# Mutating a minibinder against a Vibrio GDP-mannose pyrophosphatase

The target was GDP-mannose pyrophosphatase from Vibrio, or possibly one domain of it: MKSEVVSEHKVSGGFLSVFSLSLKTPKINDVGHIVQTREVVRQSNSVFVLPYDPKSGDFLAVLQHRAGAIDEESTLVIEPVAGRIDKDLTPSSIAVAELEEEAGLKCEVCDLVYLGDMLLSPGASTEKGSFYLMPCDLSDIQSETKHGLEEEGEDILLLKLNLNSDEYGYLPSLPLGFLTSQAKIRV

The starting design was a 63-residue minibinder: SERRDFKLRNALRNFKEDSKWSLRKIRENAEAGNDERAEYLARAFPEMIPEFAELILRILRMP

A model of the two together, with the target as the first chain:
Amino acid sequence: MKSEVVSEHKVSGGFLSVFSLSLKTPKINDVGHIVQTREVVRQSNSVFVLPYDPKSGDFLAVLQHRAGAIDEESTLVIEPVAGRIDKDLTPSSIAVAELEEEAGLKCEVCDLVYLGDMLLSPGASTEKGSFYLMPCDLSDIQSETKHGLEEEGEDILLLKLNLNSDEYGYLPSLPLGFLTSQAKIRV
Amino acid sequence: SERRDFKLRNALRNFKEDSKWSLRKIRENAEAGNDERAEYLARAFPEMIPEFAELILRILRMP
Repeated sequence: MKSEVVSEHKVSGGFLSVFSLSLKTPKINDVGHIVQTREVVRQSNSVFVLPYDPKSGDFLAVLQHRAGAIDEESTLVIEPVAGRIDKDLTPSSIAVAELEEEAGLKCEVCDLVYLGDMLLSPGASTEKGSFYLMPCDLSDIQSETKHGLEEEGEDILLLKLNLNSDEYGYLPSLPLGFLTSQAKIRV
Repeated sequence: SERRDFKLRNALRNFKEDSKWSLRKIRENAEAGNDERAEYLARAFPEMIPEFAELILRILRMP
């Protein structure tokens, strides 16, 4: 059961690719269709990975400013290590690459626990995330190290946090909430 | 060993899911009429196999 795109046009003039879709959508558990207009952001999918230490309960997350948090008390958001699927690399290969780039951790695809794919915000966006855990030894990793490519406007702070903490001082993203919950049940 | 079994399970699962992702991309490009890209992706897909085989052999050789 799937909506049919009757027509579409791009309505954005900037960085985001926003489309207005004219849809013919089959009714759920009923005969017939409805005609609807919907705006959607089309974007590349993403990979999300949480390195965590099963012995200590420590995990690594990144702290960075996000425009999506503009209406919150802070634009700083705690997120997992992440990357876009914007190359001809497989999702697990991107997870390995982003762990090195954002957290300084070297690993192989066999160190990753695949948790599945999920749509992030299907009411507004096409984005799908591929989710991974990476259990590892974090005993020698220091918190609050700077990462990211400054020439690309990136400012990322790597944090070492613990799964048993009640709060982290900043709002977590949904991917972080999912991954930390999954890590907790494996400790 | 538990470490060997863990790595083997992950390597197999991740290769399966990455392969499904790659094959889906080939199908999507072919259905969209992007024949050159579909052909490129189809030629690139087998290159995953030797890397995967070498990884499996290293895992099987773990103590």

The site on the target comprised a loop carrying I85 and K87 to T90, the helix beginning at P91 and S92, a stretch from E108 to Y114, and the nearby strand residues K128, Y132 and P135. The binder lay across it with two helices, helix 1 supplying most of the contacts. All structures and effects on binding described here were computed, not measured.

Each mutant was built from and compared with the current lead, initially the starting design.

## Mutant 1: R13Y/L55F

The binder's R13, in helix 1, packed against target Y114, and L55, in helix 2, against target C110. Replacing both with aromatic residues was predicted to be severely damaging. The mutant could not be placed reliably on the target. A rigid phenyl ring may have been too bulky beside C110, although the tyrosine could also have contributed.

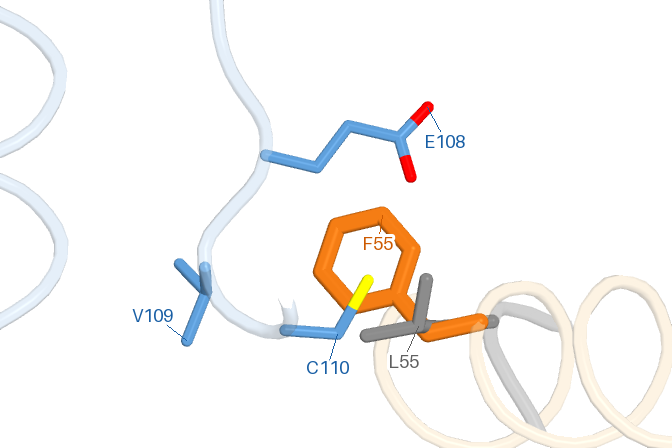
L55F beside target E108, V109 and C110, with the old side chain gray, the new one orange and target residues blue. The close-ups each come from a single predicted structure, whose polar contacts are dashed; a bond that most other predictions lack is treated as absent in the text.

## Mutant 2: E17M/R37K

Binder E17 rested against target Y114, while R37, in helix 2, formed a salt bridge with target D88. Predicted affinity decreased sharply. Yet M17 still met Y114, K37 kept the bridge, and binder L41 gained contact with D88, so the contacts did not explain the loss.

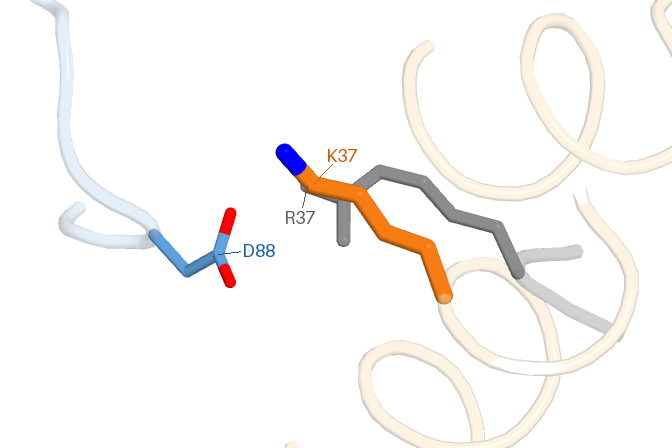
R37K beside target D88.

## Mutant 3: K7L/D18S

Binder K7 lay against target C110 and paired with D111. Binder D18 hydrogen-bonded to target T90 and S92, including the S92 backbone. The mutations were predicted to destabilize the complex greatly, and no dependable binding mode emerged. Leucine cannot form a salt bridge, and serine is shorter than aspartate and uncharged, so polar anchors were probably weakened at both ends of the site.

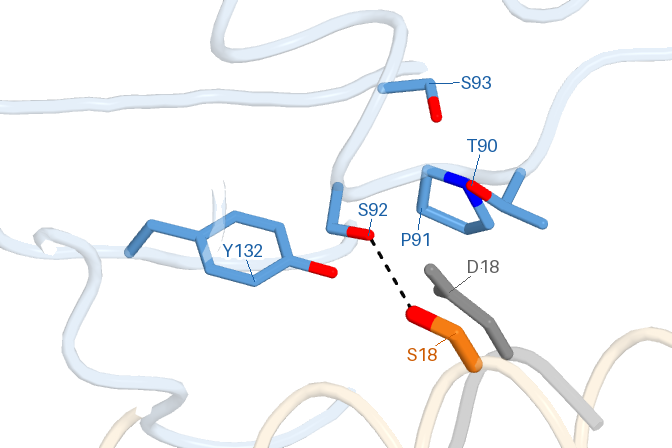
D18S with target T90, P91, S92, S93 and Y132.

## Mutant 4: K7R/W21H

Here binder K7, the partner of target D111, kept its charge, while W21, which covered target I85, L89, T90 and P91, became a smaller ring. The pair was predicted to be tolerated, with essentially no change, and was not adopted. R7 bridged to both E108 and D111 of the target, H21 touched only P91, and binder A11 lost contact with target C110. Either the broad tryptophan contact mattered little, or gains offset losses.

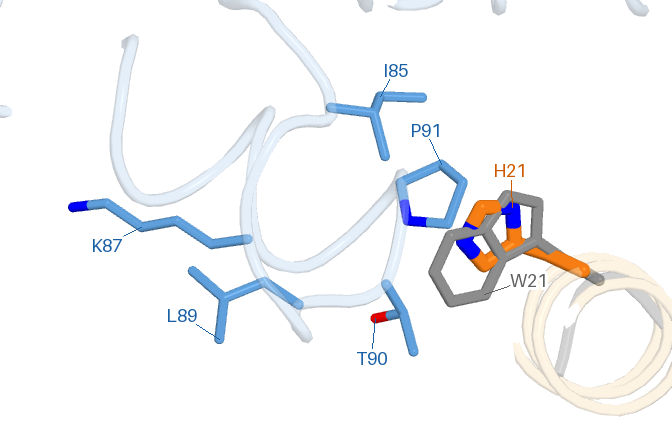
W21H with target I85, K87, L89, T90 and P91.

## Mutant 5: D5E/R37E

Binder D5 had no persistent target contact, and the mutation of R37 reversed the charge facing target D88. Predicted binding was about the same, and the current lead stayed. E5 remained free of the target, while E37 gave up the bridge and lay against target K87. The D88 bridge therefore seemed dispensable, perhaps because this loop offers neighbors of both charges.

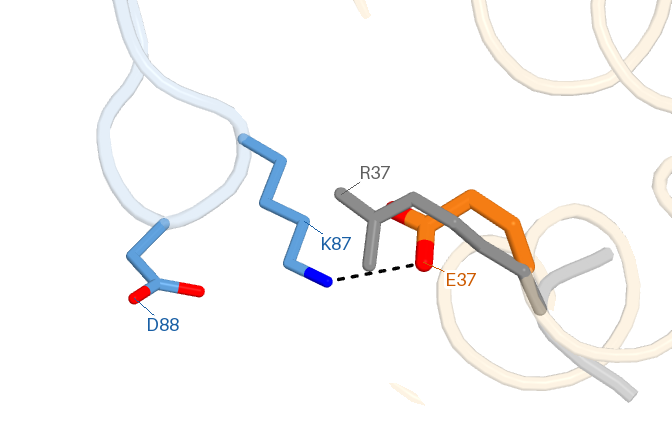
R37E with target K87 and D88.

## Mutant 6: F6M/N10S

Binder F6 packed against target V113 and P135. One turn along, N10 hydrogen-bonded to the backbone of target C110 and fitted against C110, L112 and V113. The combination was computed to be highly unfavorable, leaving the binder's position uncertain. Serine may have been too short to reach the backbone, and flexible methionine may have covered the hydrophobic patch less well than a ring.

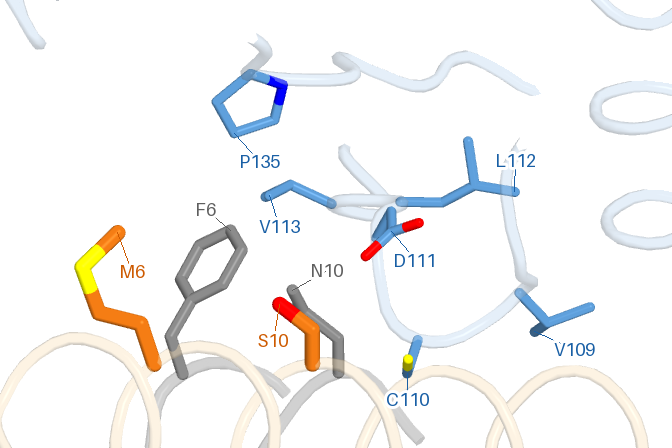
N10S and F6M with target V109 to V113 and P135.

## Mutant 7: A11S/L55F

Binder A11 and L55 approached target C110 from different helices. Predicted binding was far weaker, and the model found no convincing arrangement. L55F had now appeared in two severely impaired mutants, which suggested crowding around C110, but it was never tested alone. A hydroxyl at position 11 may also have suited this nonpolar contact poorly.

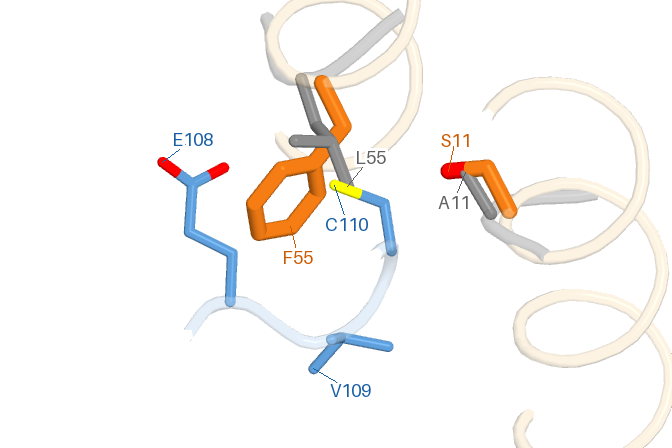
L55F and A11S with target E108, V109 and C110.

## Mutant 8: K7R/R13H

These mutations altered binder K7, beside target C110 and D111, and R13, against target Y114. Predicted affinity decreased. R7 again bridged to E108 and D111, and H13 still met Y114, but binder N14 lost its packing against target S92. Because K7R had been tolerated in mutant 4, histidine at position 13 was the likelier cause, possibly by shifting helix 1.

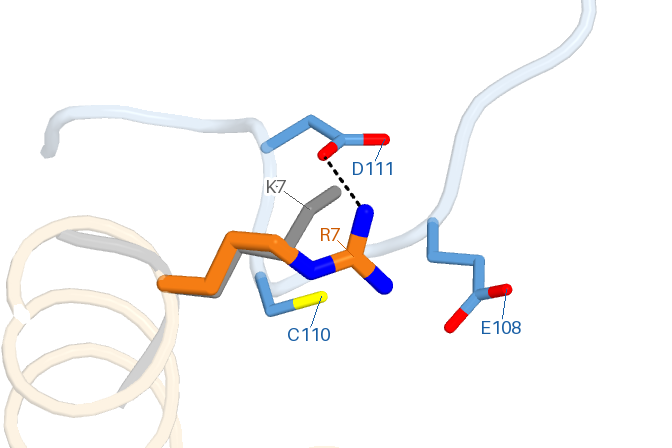
K7R with target E108, C110 and D111.

## Mutant 9: N10Y/M48L

Binder N10 bonded to the backbone of target C110, and M48, in helix 2, touched target T90. The mutant was predicted to be very damaging and had no well-defined position on the target. Tyrosine probably could neither fit the space of the asparagine nor reproduce its hydrogen bond, though a cost from M48L could not be excluded.

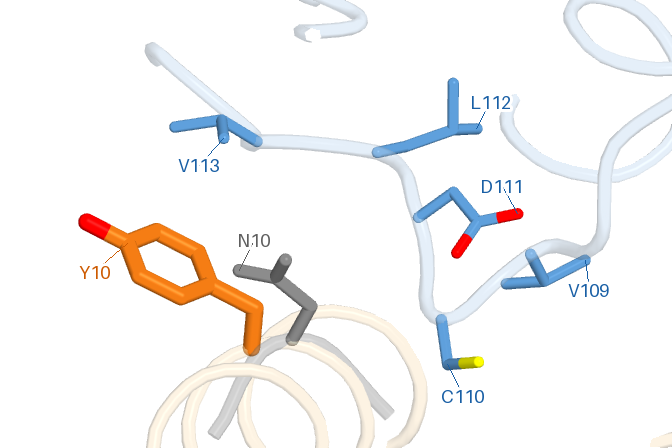
N10Y with target V109 to V113.

## Mutant 10: A11G/L55A

Both A11 and L55 of the binder, which flanked target C110, were made smaller. This was computed to be unfavorable. G11 only grazed C110, and A55 made no lasting contact. Binder N10 lost its backbone hydrogen bond, and N14 exchanged packing against target S92 for V109. Removing nonpolar bulk probably loosened the fit around the cysteine, and glycine may also have weakened the helix.

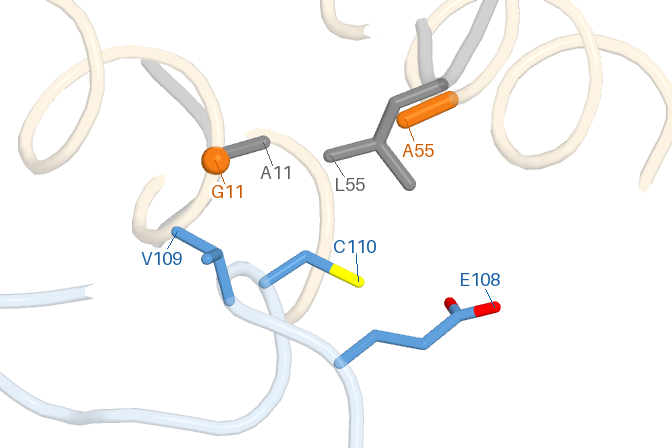
L55A and A11G with target E108, V109 and C110.

## Mutant 11: R13T/W21H

Binder R13 lay against target Y114, and W21 spread over target I85, L89, T90 and P91. The pair was predicted to be advantageous, and this mutant became the current lead. T13 kept the Y114 contact, while H21 touched only P91, so added contacts did not account for the gain. W21H had been neutral alongside K7R, which hinted that compact threonine suited Y114 better than arginine, but neither mutation was isolated.

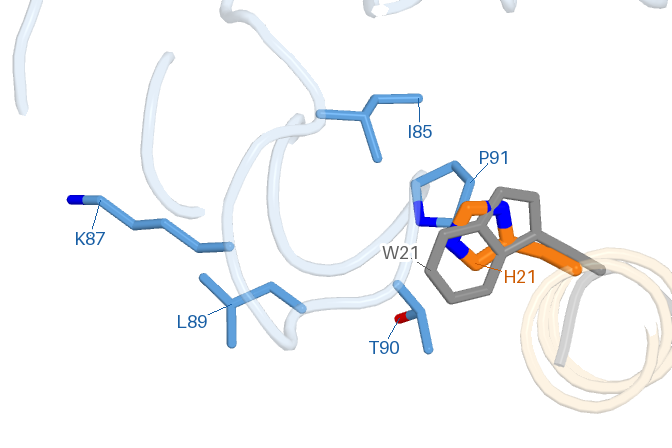
W21H with target I85, K87, L89, T90 and P91.

## Mutant 12: E17D/D18E

In the current lead, binder E17 packed against target Y114 and D18 hydrogen-bonded to target T90 and S92. Exchanging the two acids was predicted to destabilize the complex severely, and no reliable structure of it was obtained. Charge was conserved, so length probably mattered. Aspartate is well sized to cap the start of a helix, as at target S92, and an extra methylene could spoil that geometry. The shorter D17 may also have fallen short of Y114.

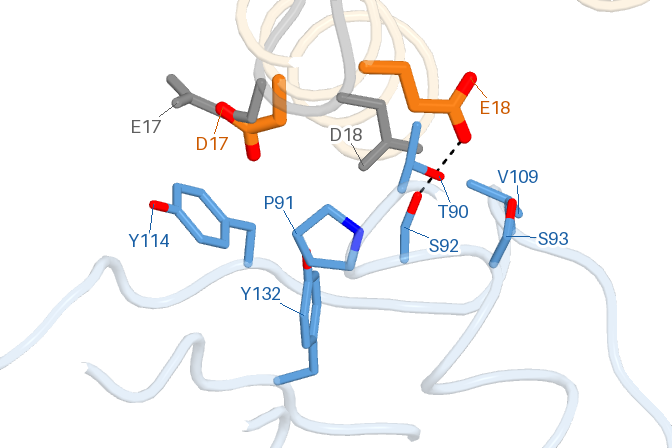
D18E and E17D with target T90 to S93, V109, Y114 and Y132.

## Mutant 13: N10W/L41Q

Binder N10 sat against target C110, L112 and V113, whereas L41, in helix 2, only brushed target D88. Predicted affinity decreased steeply, and the binder's placement was unresolved. Serine, tyrosine and tryptophan at position 10 had now all accompanied large losses. Each came with a second mutation, but the pattern suggested a need for the size and amide group of asparagine.

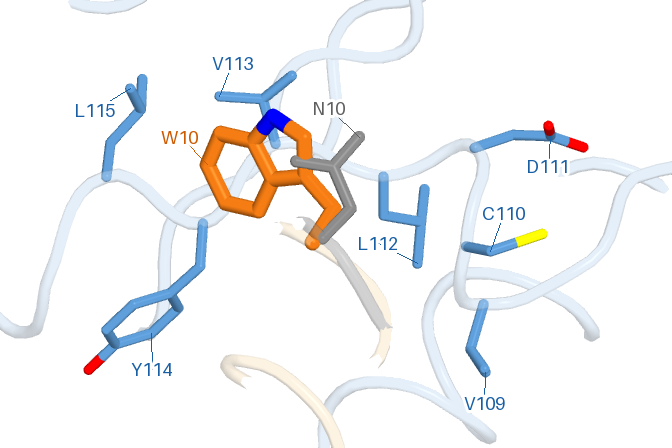
N10W, with the mutant laid onto the earlier design's pose, beside target V109 to L115.

## Mutant 14: A44L/P46G

Neither A44 nor P46, both in helix 2 of the binder, made steady contact with the target. The mutations were predicted to stabilize the complex, and the mutant became the current lead. L44 reached target D88, binder K25 gained a salt bridge to D88, and M48 settled against target T90. G46 stayed out of contact. Leucine may have filled a gap beside the loop, while removing proline may have relaxed the helix; their contributions could not be separated.

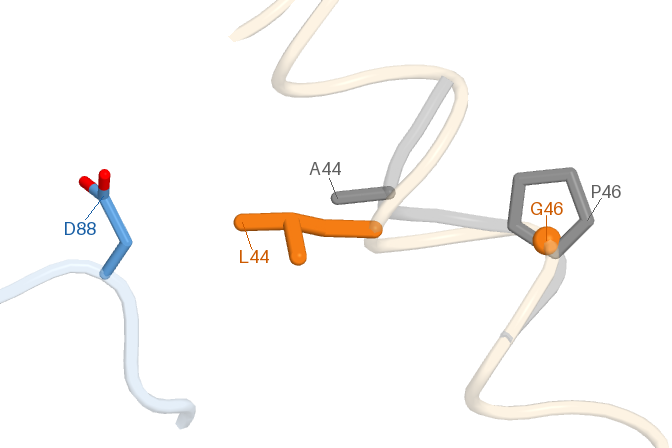
A44L and P46G with target D88.

## Mutant 15: R3L/L41F

Binder R3 had no steady target contact, while L41 now packed against target D88. Predicted binding was weaker, so the current lead was retained. L3 likewise made no steady contact, and F41 scarcely reached D88. Binder Y40 gained a hydrogen bond to D88, but the K25 salt bridge disappeared. The larger ring probably disturbed the arrangement around that aspartate.

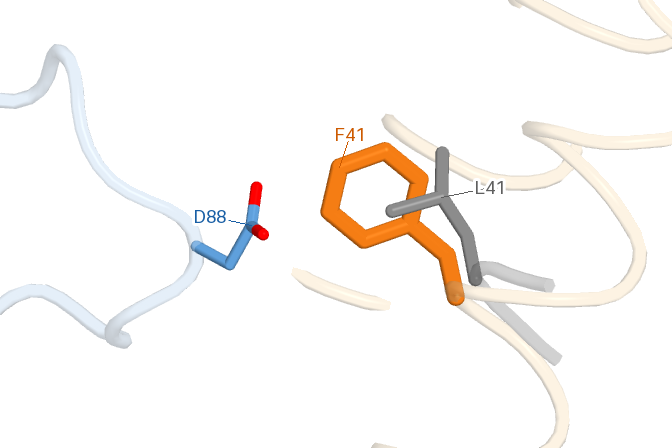
L41F beside target D88.

## The final design

The best design was mutant 14, carrying R13T/W21H/A44L/P46G. Its interface was modelled with confidence, and its predicted binding was far stronger than that of the starting design.

Final sequence: SERRDFKLRNALTNFKEDSKHSLRKIRENAEAGNDERAEYLARLFGEMIPEFAELILRILRMP

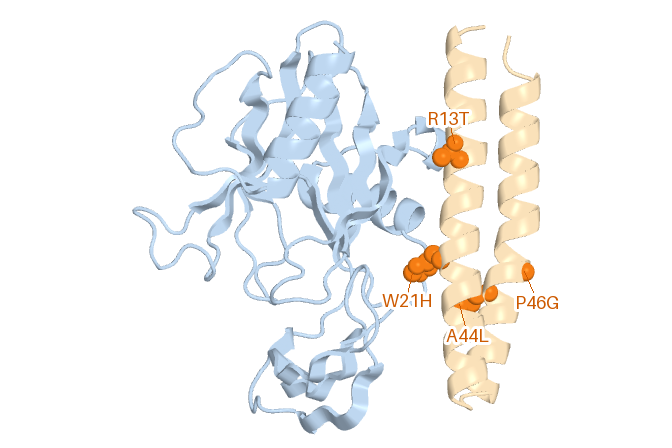
The final complex, with the target pale blue, the binder pale orange and the side chains that differ from the start as orange spheres.

## What this target wants from a binder

The predictions favored keeping short polar side chains in helix 1 that bond to the target backbone: N10 to target C110, N14 to V109 and L112, and D18 to S92 as well as the T90 and S92 side chains. Binder F6 covered target V113 and P135. Around target C110, the favored arrangement used binder A11, L55 and I59, flanked by positive residues at positions 7 and 58 facing target D111 and E108.

Threonine at binder position 13 and glutamate at 17 suited target Y114, and histidine at 21 sufficed against target P91. Near target D88, the predictions favored leucines at binder positions 41 and 44 with a salt bridge from K25, while the charge at 37 seemed negotiable.

The changes to avoid, all inferred from paired mutations, were replacing binder N10, E17 or D18, introducing aromatic rings at 13, 41 or 55, and trimming the side chains around target C110. Overall, a close fit appeared to count for more than a larger side chain or an extra salt bridge.